# Reshaping a minibinder for a DUF5717 domain-containing protein

The target is a DUF5717 domain-containing protein from Bacillota.

Target sequence: MTVSERIPFSGFLLPLQAGYTYSCDRRTTDGMELLFIFREDGHSRYYFESEMEEFDRKAASDTHTLTVYPRPDGDGEVSLLHRKRAATDRFFFFRLTKPGVTLTGEMCLWEDESPIGTGLPMLFDFLNEVKIL

Starting minibinder: MSRDTDDPAVLAALRRFLEKLLKLYGEIIAERAAELEESGDPSENEIQDYLEVVKRYKRVKETYDRVFG

Computed backbone of the complex, before any changes:
Amino acid sequence: MTVSERIPFSGFLLPLQAGYTYSCDRRTTDGMELLFIFREDGHSRYYFESEMEEFDRKAASDTHTLTVYPRPDGDGEVSLLHRKRAATDRFFFFRLTKPGVTLTGEMCLWEDESPIGTGLPMLFDFLNEVKIL
Amino acid sequence: MSRDTDDPAVLAALRRFLEKLLKLYGEIIAERAAELEESGDPSENEIQDYLEVVKRYKRVKETYDRVFG
Repeated sequence: MTVSERIPFSGFLLPLQAGYTYSCDRRTTDGMELLFIFREDGHSRYYFESEMEEFDRKAASDTHTLTVYPRPDGDGEVSLLHRKRAATDRFFFFRLTKPGVTLTGEMCLWEDESPIGTGLPMLFDFLNEVKIL
Repeated sequence: MSRDTDDPAVLAALRRFLEKLLKLYGEIIAERAAELEESGDPSENEIQDYLEVVKRYKRVKETYDRVFG
């Protein structure tokens, strides 16, 4: 992928692909940082919250399937959550874990995108370009 | 490509994105509400899955309203 810049978020530098833009917001009520990465046509791709506490509950739940992939570099893991009964849910909840740090977010899939054939390679291309601040 | 939120093109793209996301979350809320009703005795995880997407909808809606409301 072609990375035009990197976005600081929660101790990470997230890649911004050519043809994408982003917006970051902070809620005043609880200080939650939100990061949206999307195309000019409004296609959503990634959504991040600075504190995404629901990952562990879902990983242990009867409503989600957890799949763990090794990183190609051999350093760390990518964990995915998929809700079992998800007729409309078009998200990967993912966690990238490296020694001492964790990034959690979600990747939106469009209805014409195969999770395995298209979505997963795209997610790994993104996660392989993530850097630690 | 612009990343400045004052750029009219970026704001227009952000508005379209947030509107699509809110629509998607609204559909998911309706599905999960229907699952709870059909269950008769929903598990704690089914309940929390519903509440989570309501919370996510509200977070996105707050951003939308502040920027475009």

Every structure and outcome here is a computer prediction, with nothing measured in a laboratory.

## p.Ser2Ala, p.Lys20Met and p.Arg66Lys

Is this candidate a poorer binder than the starting design?

No, it is predicted to be about equivalent, so the start remains the working design. Binder Ala2 gains contact with target Ser23, while Met20 loses lysine's packing against target Trp110. Binder Lys66, still positive, keeps the salt bridge to target Asp25.

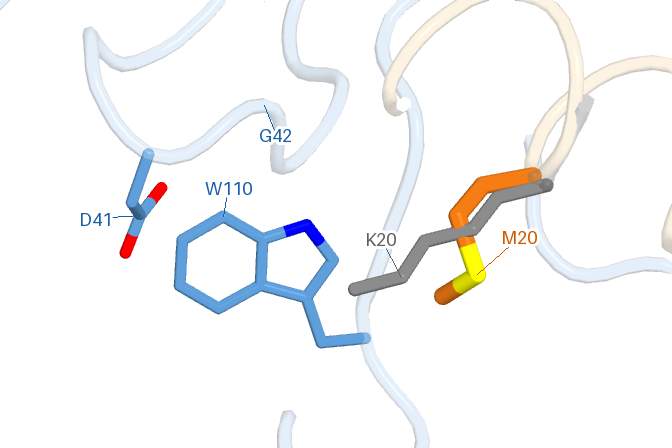
The p.Lys20Met site, with the old side chain gray, the new one orange, and target Asp41, Gly42 and Trp110 blue. Only one of the repeated predictions is pictured each time, with dashes for its possible hydrogen bonds; only those that persist from model to model count as bonds in the text.

## p.Glu52Arg and p.Lys55Arg

Does this pair make a better, worse or equivalent binder?

A far worse one, by prediction, with no reliable bound structure. On the binder's second helix, Glu52 normally pairs with target Arg57 and Lys58, and Lys55 with target Glu53. Reversing the charge at 52 probably creates repulsion, though neither replacement is tested alone.

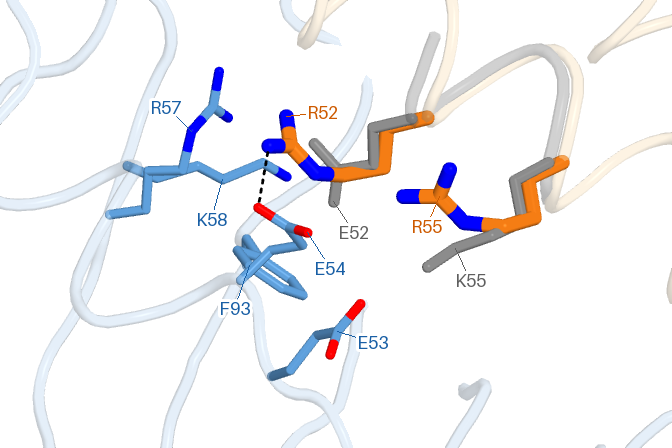
Replacements p.Glu52Arg and p.Lys55Arg with target Glu53, Arg57 and Lys58.

## p.Ala13Asn and p.Leu14Tyr

Would these replacements count as affinity-maturing?

No, predicted affinity stays about flat. On the binder's first helix, Asn13 hydrogen-bonds to the backbone of target Glu40, and Tyr14 to target Ser23. Binder Arg16 loses its own bond to that backbone, perhaps offsetting the gains.

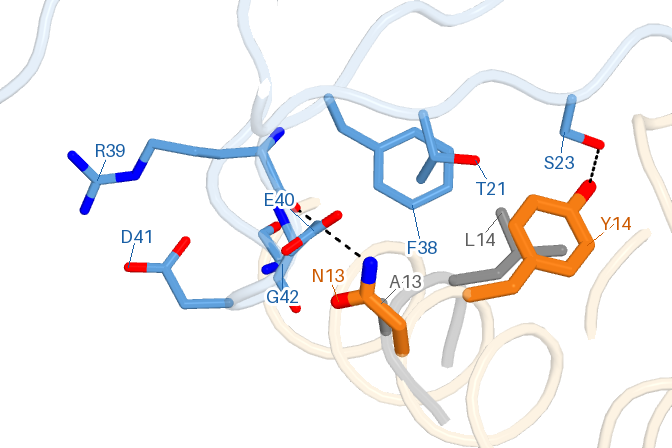
Replacements p.Ala13Asn and p.Leu14Tyr with target Ser23, Phe38 and Glu40.

## p.Leu14Phe, p.Ile28Thr and p.Asn45Ser

Would this trio hurt how the binder sticks?

No, no real effect is expected. The binder's larger Phe14 reaches target Phe36, but Thr28 loses target Asp89, and Ser45 gives up hydrogen bonds to target Arg57 and Asp62. Gains and losses may cancel.

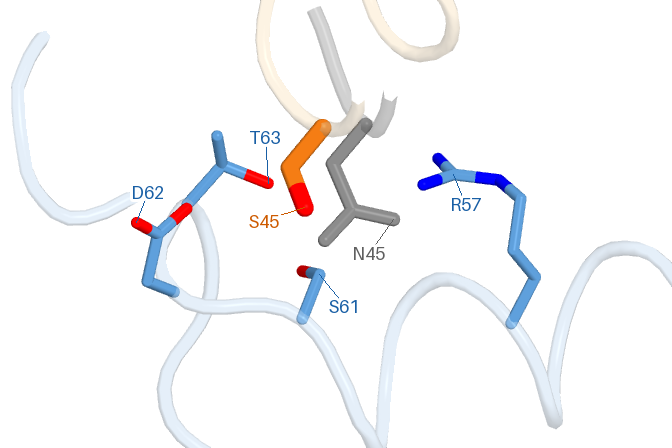
Replacement p.Asn45Ser with target Arg57, Ser61 and Asp62.

## p.Arg3His, p.Tyr25Asn and p.Asp49Gln

Does this candidate bind more poorly than the working design?

Yes, far more poorly in the prediction, and its placement is uncertain. In the working design, Arg3 pairs with target Glu5, Tyr25 contacts target Phe91 and Glu106, and Asp49 bridges target Arg57 and Arg83. Losing either charge or the aromatic ring could be responsible.

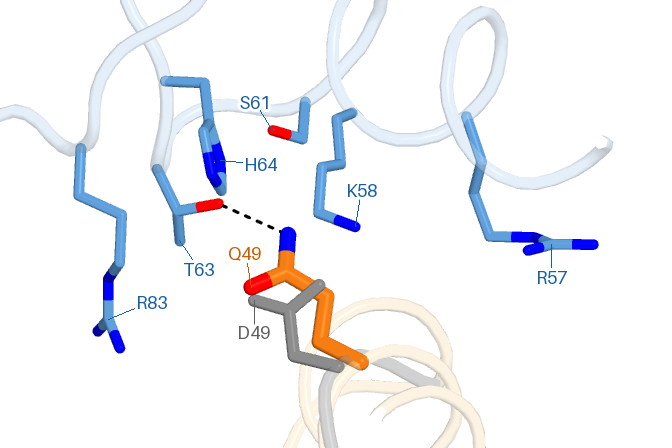
Replacement p.Asp49Gln with target Arg57, Thr63 and Arg83.

## p.Phe17Tyr, p.Glu35His and p.Glu46Gly

How does this combination rate: better, worse or equivalent?

Predicted binding is far worse, and no dependable complex emerges. Binder Phe17 normally nestles against target Phe36, Phe38 and Gly42, where an added hydroxyl may not fit. Removing the salt bridge from binder Glu35 to target Arg83 could also matter, while binder Glu46 only grazes the target.

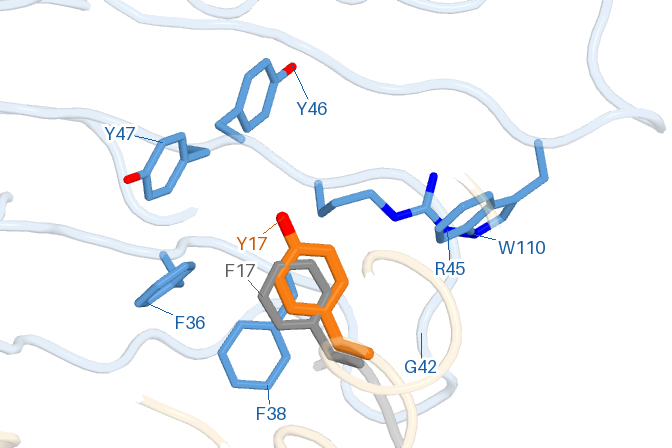
Replacement p.Phe17Tyr with target Phe36, Phe38 and Gly42.

## p.Leu24Trp and p.Asp49Tyr

Do these replacements mature affinity?

No, they sharply erode predicted affinity and leave the binding arrangement unresolved. Bulky rings replace binder Leu24, which rests against target Arg90 and Phe91, and binder Asp49, partner of target Arg57 and Arg83. Crowding and lost charge are both plausible causes.

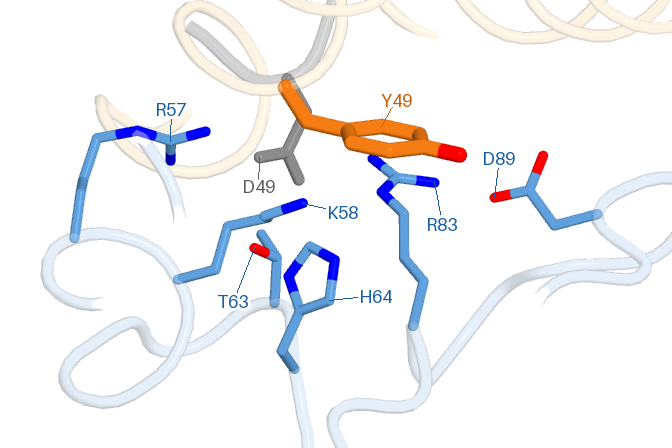
Replacement p.Asp49Tyr, overlaid on the earlier design's pose, with target Arg57 and Arg83.

## p.Leu24Phe and p.Glu62Arg

Would this pair weaken the binder's grip?

Yes, it is predicted to hurt. Binder Phe24 keeps leucine's partners, but neighboring Leu21 loses target Phe91. Binder Arg62 brings positive charge near target Arg27, suggesting repulsion.

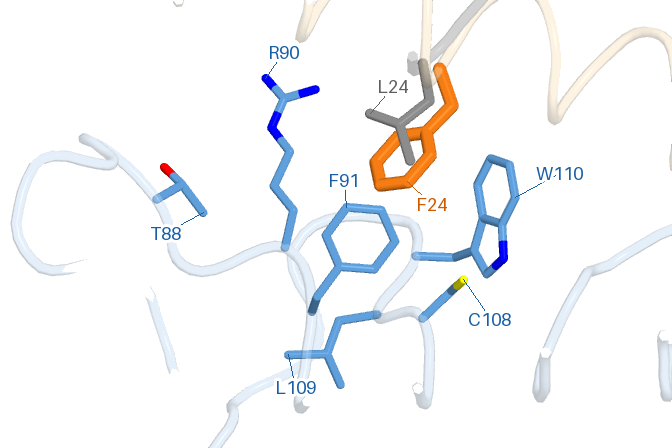
Replacement p.Leu24Phe with target Arg90 and Phe91.

## p.Phe17His, p.Glu52Asp and p.Val53Thr

Is this candidate a poorer binder than the working design?

No, it is predicted to bind better and becomes the working design. Binder His17 preserves the ring packing and adds a hydrogen bond to the backbone of target Gly42. The binder's shorter Asp52 still pairs with target Arg57 and Lys58, while Thr53 makes no lasting contact. Salt bridges also form from binder Asp49 to target Lys58 and from binder Arg56 to target Glu54. No single replacement can take the credit.

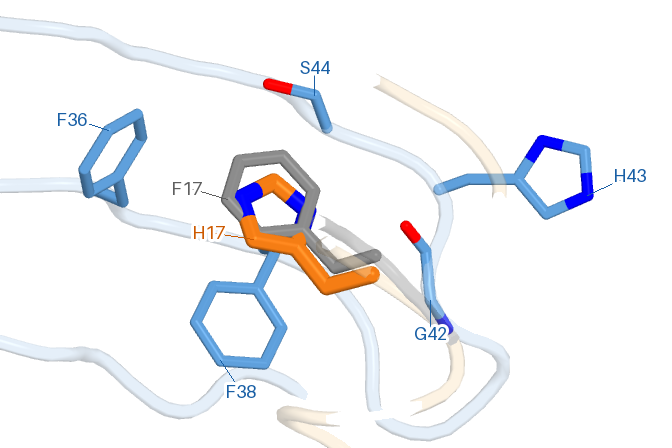
Replacement p.Phe17His with target Phe36, Phe38, Gly42 and Ser44.

## p.Gln48Met and p.Arg59Gln

Is the result better, worse or equivalent?

It is a better binder by prediction, and both replacements join the working design. Binder Gln59 gives up arginine's salt bridge to target Glu49, but keeps a hydrogen bond to target Tyr47, adds one to target Arg27 and meets target Leu34. Relieving repulsion with that arginine may explain the gain. Binder position 48 only brushes target Arg57 either way, though it could contribute.

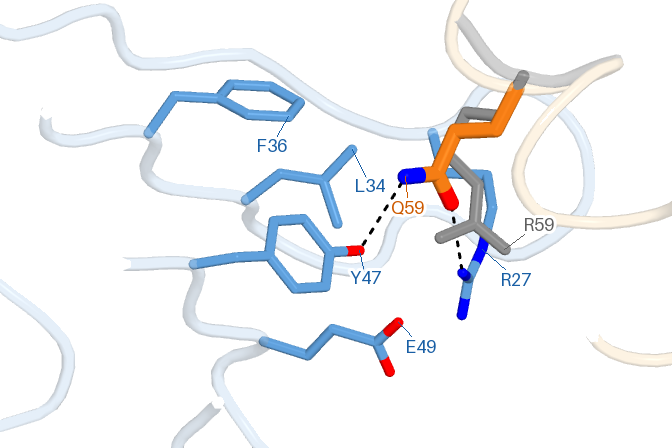
Replacement p.Arg59Gln with target Arg27, Leu34, Tyr47 and Glu49.

## p.Ser2Glu, p.Arg16His and p.Asn45Leu

Would this set qualify as affinity maturation?

No, computed affinity falls steeply. Binder His16 lacks arginine's hydrogen bond to the backbone of target Glu40, and nonpolar Leu45 loses the bond to target Asp62. Binder Glu2 finds no stable partner. The missing polar contacts are a likely cause.

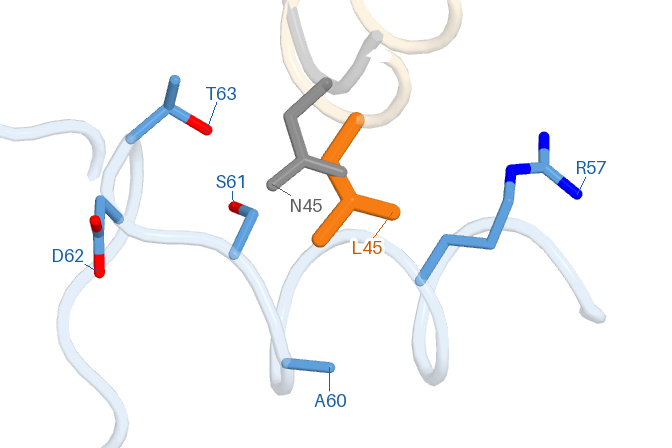
Replacement p.Asn45Leu with target Ser61 and Asp62.

## p.Arg3Tyr and p.Gln59Arg

Would these replacements hurt binding?

Yes, they are expected to. In the binder's opening loop, Tyr3 reaches target Asp25. Binder Arg59 regains target Glu49 but again sits beside positive target Arg27, which fits a preference for glutamine without proving it.

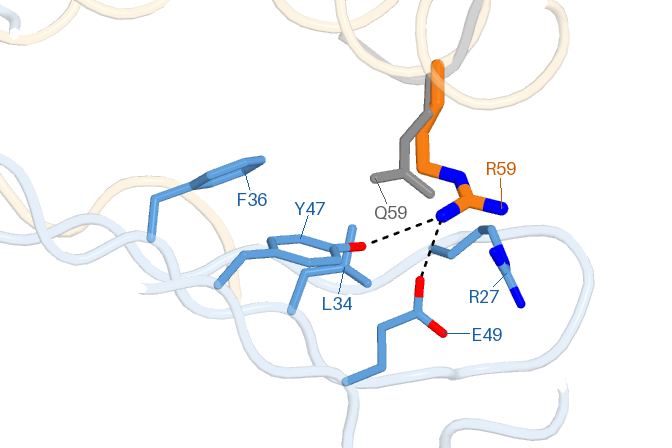
Replacement p.Gln59Arg with target Arg27, Tyr47 and Glu49.

## p.Lys20Phe and p.Leu24Gln

Does this pair make a poorer binder?

Yes, modelled binding is poorer. Binder Phe20 trades target Gly42 and His43 for Ser44 and Cys108. Binder Gln24 still meets target Phe91, but a polar amide probably suits that ring less than leucine does.

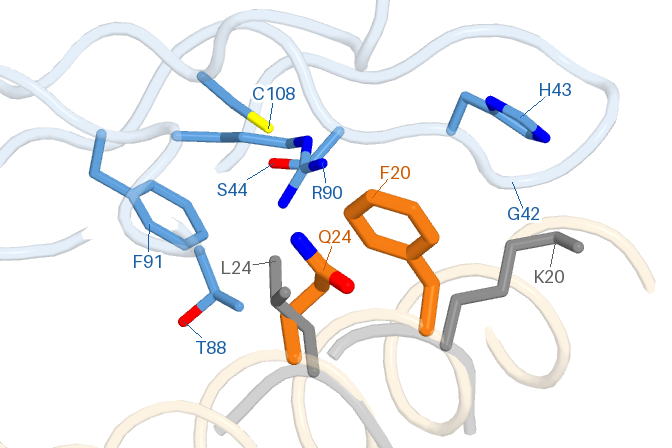
Replacements p.Lys20Phe and p.Leu24Gln with target Gly42, Ser44, Phe91 and Cys108.

## p.Leu24Lys, p.Glu27Asp and p.Glu35Lys

Where does this candidate land: better, worse or equivalent?

It is predicted to bind far worse. Binder Lys35 loses glutamate's salt bridges to target Arg83 and Arg85, and binder Glu38 also loses the latter. Binder Lys24 gains contacts, including a hydrogen bond to the backbone of target Leu109, while binder position 27 stays unengaged. The charge reversal is therefore the leading suspect.

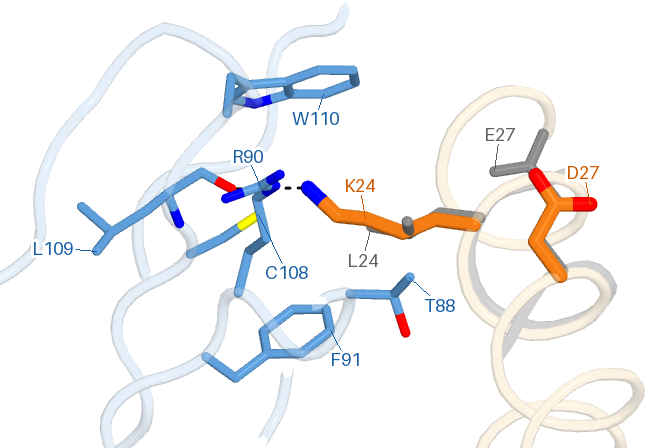
Replacements p.Leu24Lys and p.Glu27Asp with target Arg90, Phe91 and Leu109.

## p.Leu14Phe and p.Leu24Gln

Is this an affinity-maturing pair?

No, it erodes predicted affinity. Binder Phe14 adds contact with target Phe36, and Gln24 stays against target Phe91. Both candidates carrying Gln24 fare worse, suggesting a cost to polarity there, though neither isolates it.

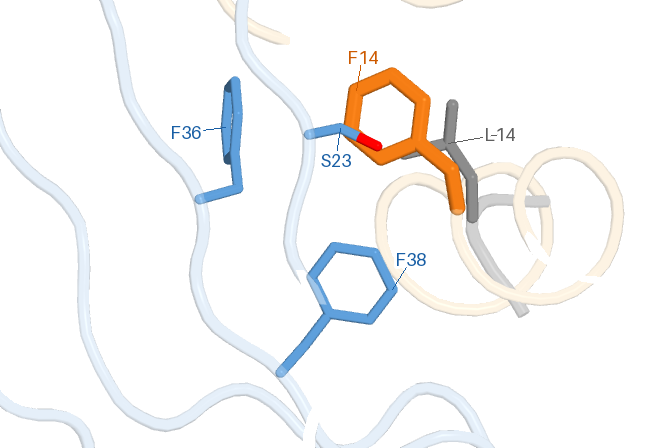
Replacement p.Leu14Phe with target Ser23, Phe36 and Phe38.

## p.Leu14Phe, p.Ile28Thr and p.Asn45Ser, revisited

Would this trio hurt how the current working design sticks?

Yes, it is now predicted to hurt. Binder Phe14 again reaches target Phe36, but Thr28 only skims target Phe91, and Ser45 loses the hydrogen bond to target Asp62. The same set is roughly neutral in the starting design, so its effect appears to depend on the surrounding sequence.

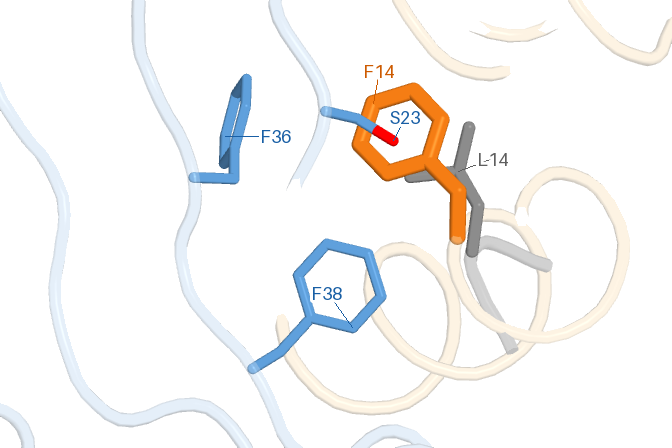
The p.Leu14Phe site beside target Ser23, Phe36 and Phe38.

## p.Ala13Leu and p.Lys55Thr

Is this candidate a poorer binder than the working design?

Yes, by prediction. Binder Thr55 removes a positive charge near target Arg27, and Leu13 still touches target Glu40. However, binder Leu14 loses target Phe38, and binder Arg16 its bond to the target backbone, perhaps because the bulkier residue at 13 displaces its neighbors.

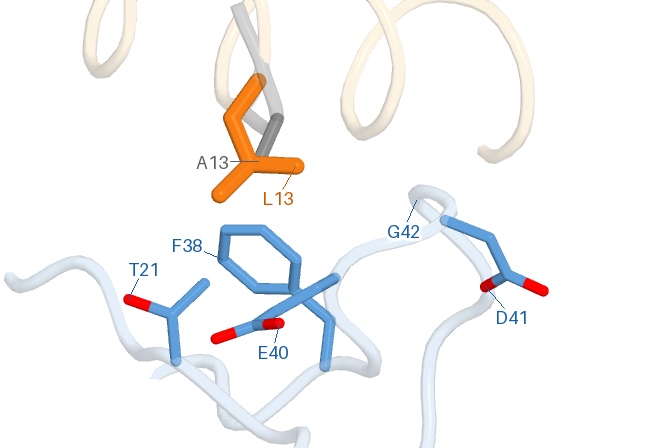
Replacement p.Ala13Leu with target Phe38 and Glu40.

## What does this target want from a binder?

The best design carries p.Phe17His, p.Gln48Met, p.Glu52Asp, p.Val53Thr and p.Arg59Gln, and is predicted to bind far better than the start.

Final sequence: MSRDTDDPAVLAALRRHLEKLLKLYGEIIAERAAELEESGDPSENEIMDYLDTVKRYKQVKETYDRVFG

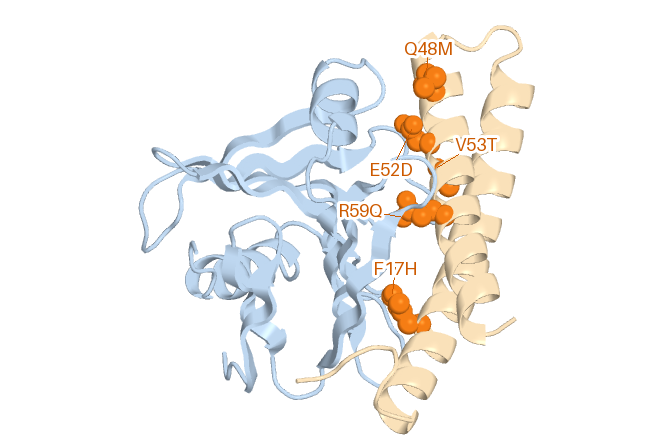
The final complex, with the target pale blue, the binder pale orange and side chains that differ from the start as orange spheres.

Because replacements come in groups, preferences at single positions remain inferences. On the binder's first helix, the predictions favor leucines at 14 and 21 against target Phe38 and Phe36, and hydrophobic Leu24, Tyr25 and Ile28 around target Phe91. Binder His17 supplies a compact, hydrogen-bonding ring beside target Gly42.

They also favor acidic binder residues at 35, 38, 49 and 52, facing target Arg57, Lys58, Arg83 and Arg85. Binder Arg16 and Asn45 provide hydrogen bonds to target Glu40 and Asp62, and a neutral amide at binder position 59 suits target Arg27 and Tyr47.

The predictions disfavor combinations that remove or reverse the binder's charge at 35, 49 or 52, put bulky or polar residues at 24, strip the hydrogen bonds at 16 and 45 together, or place arginine beside target Arg27.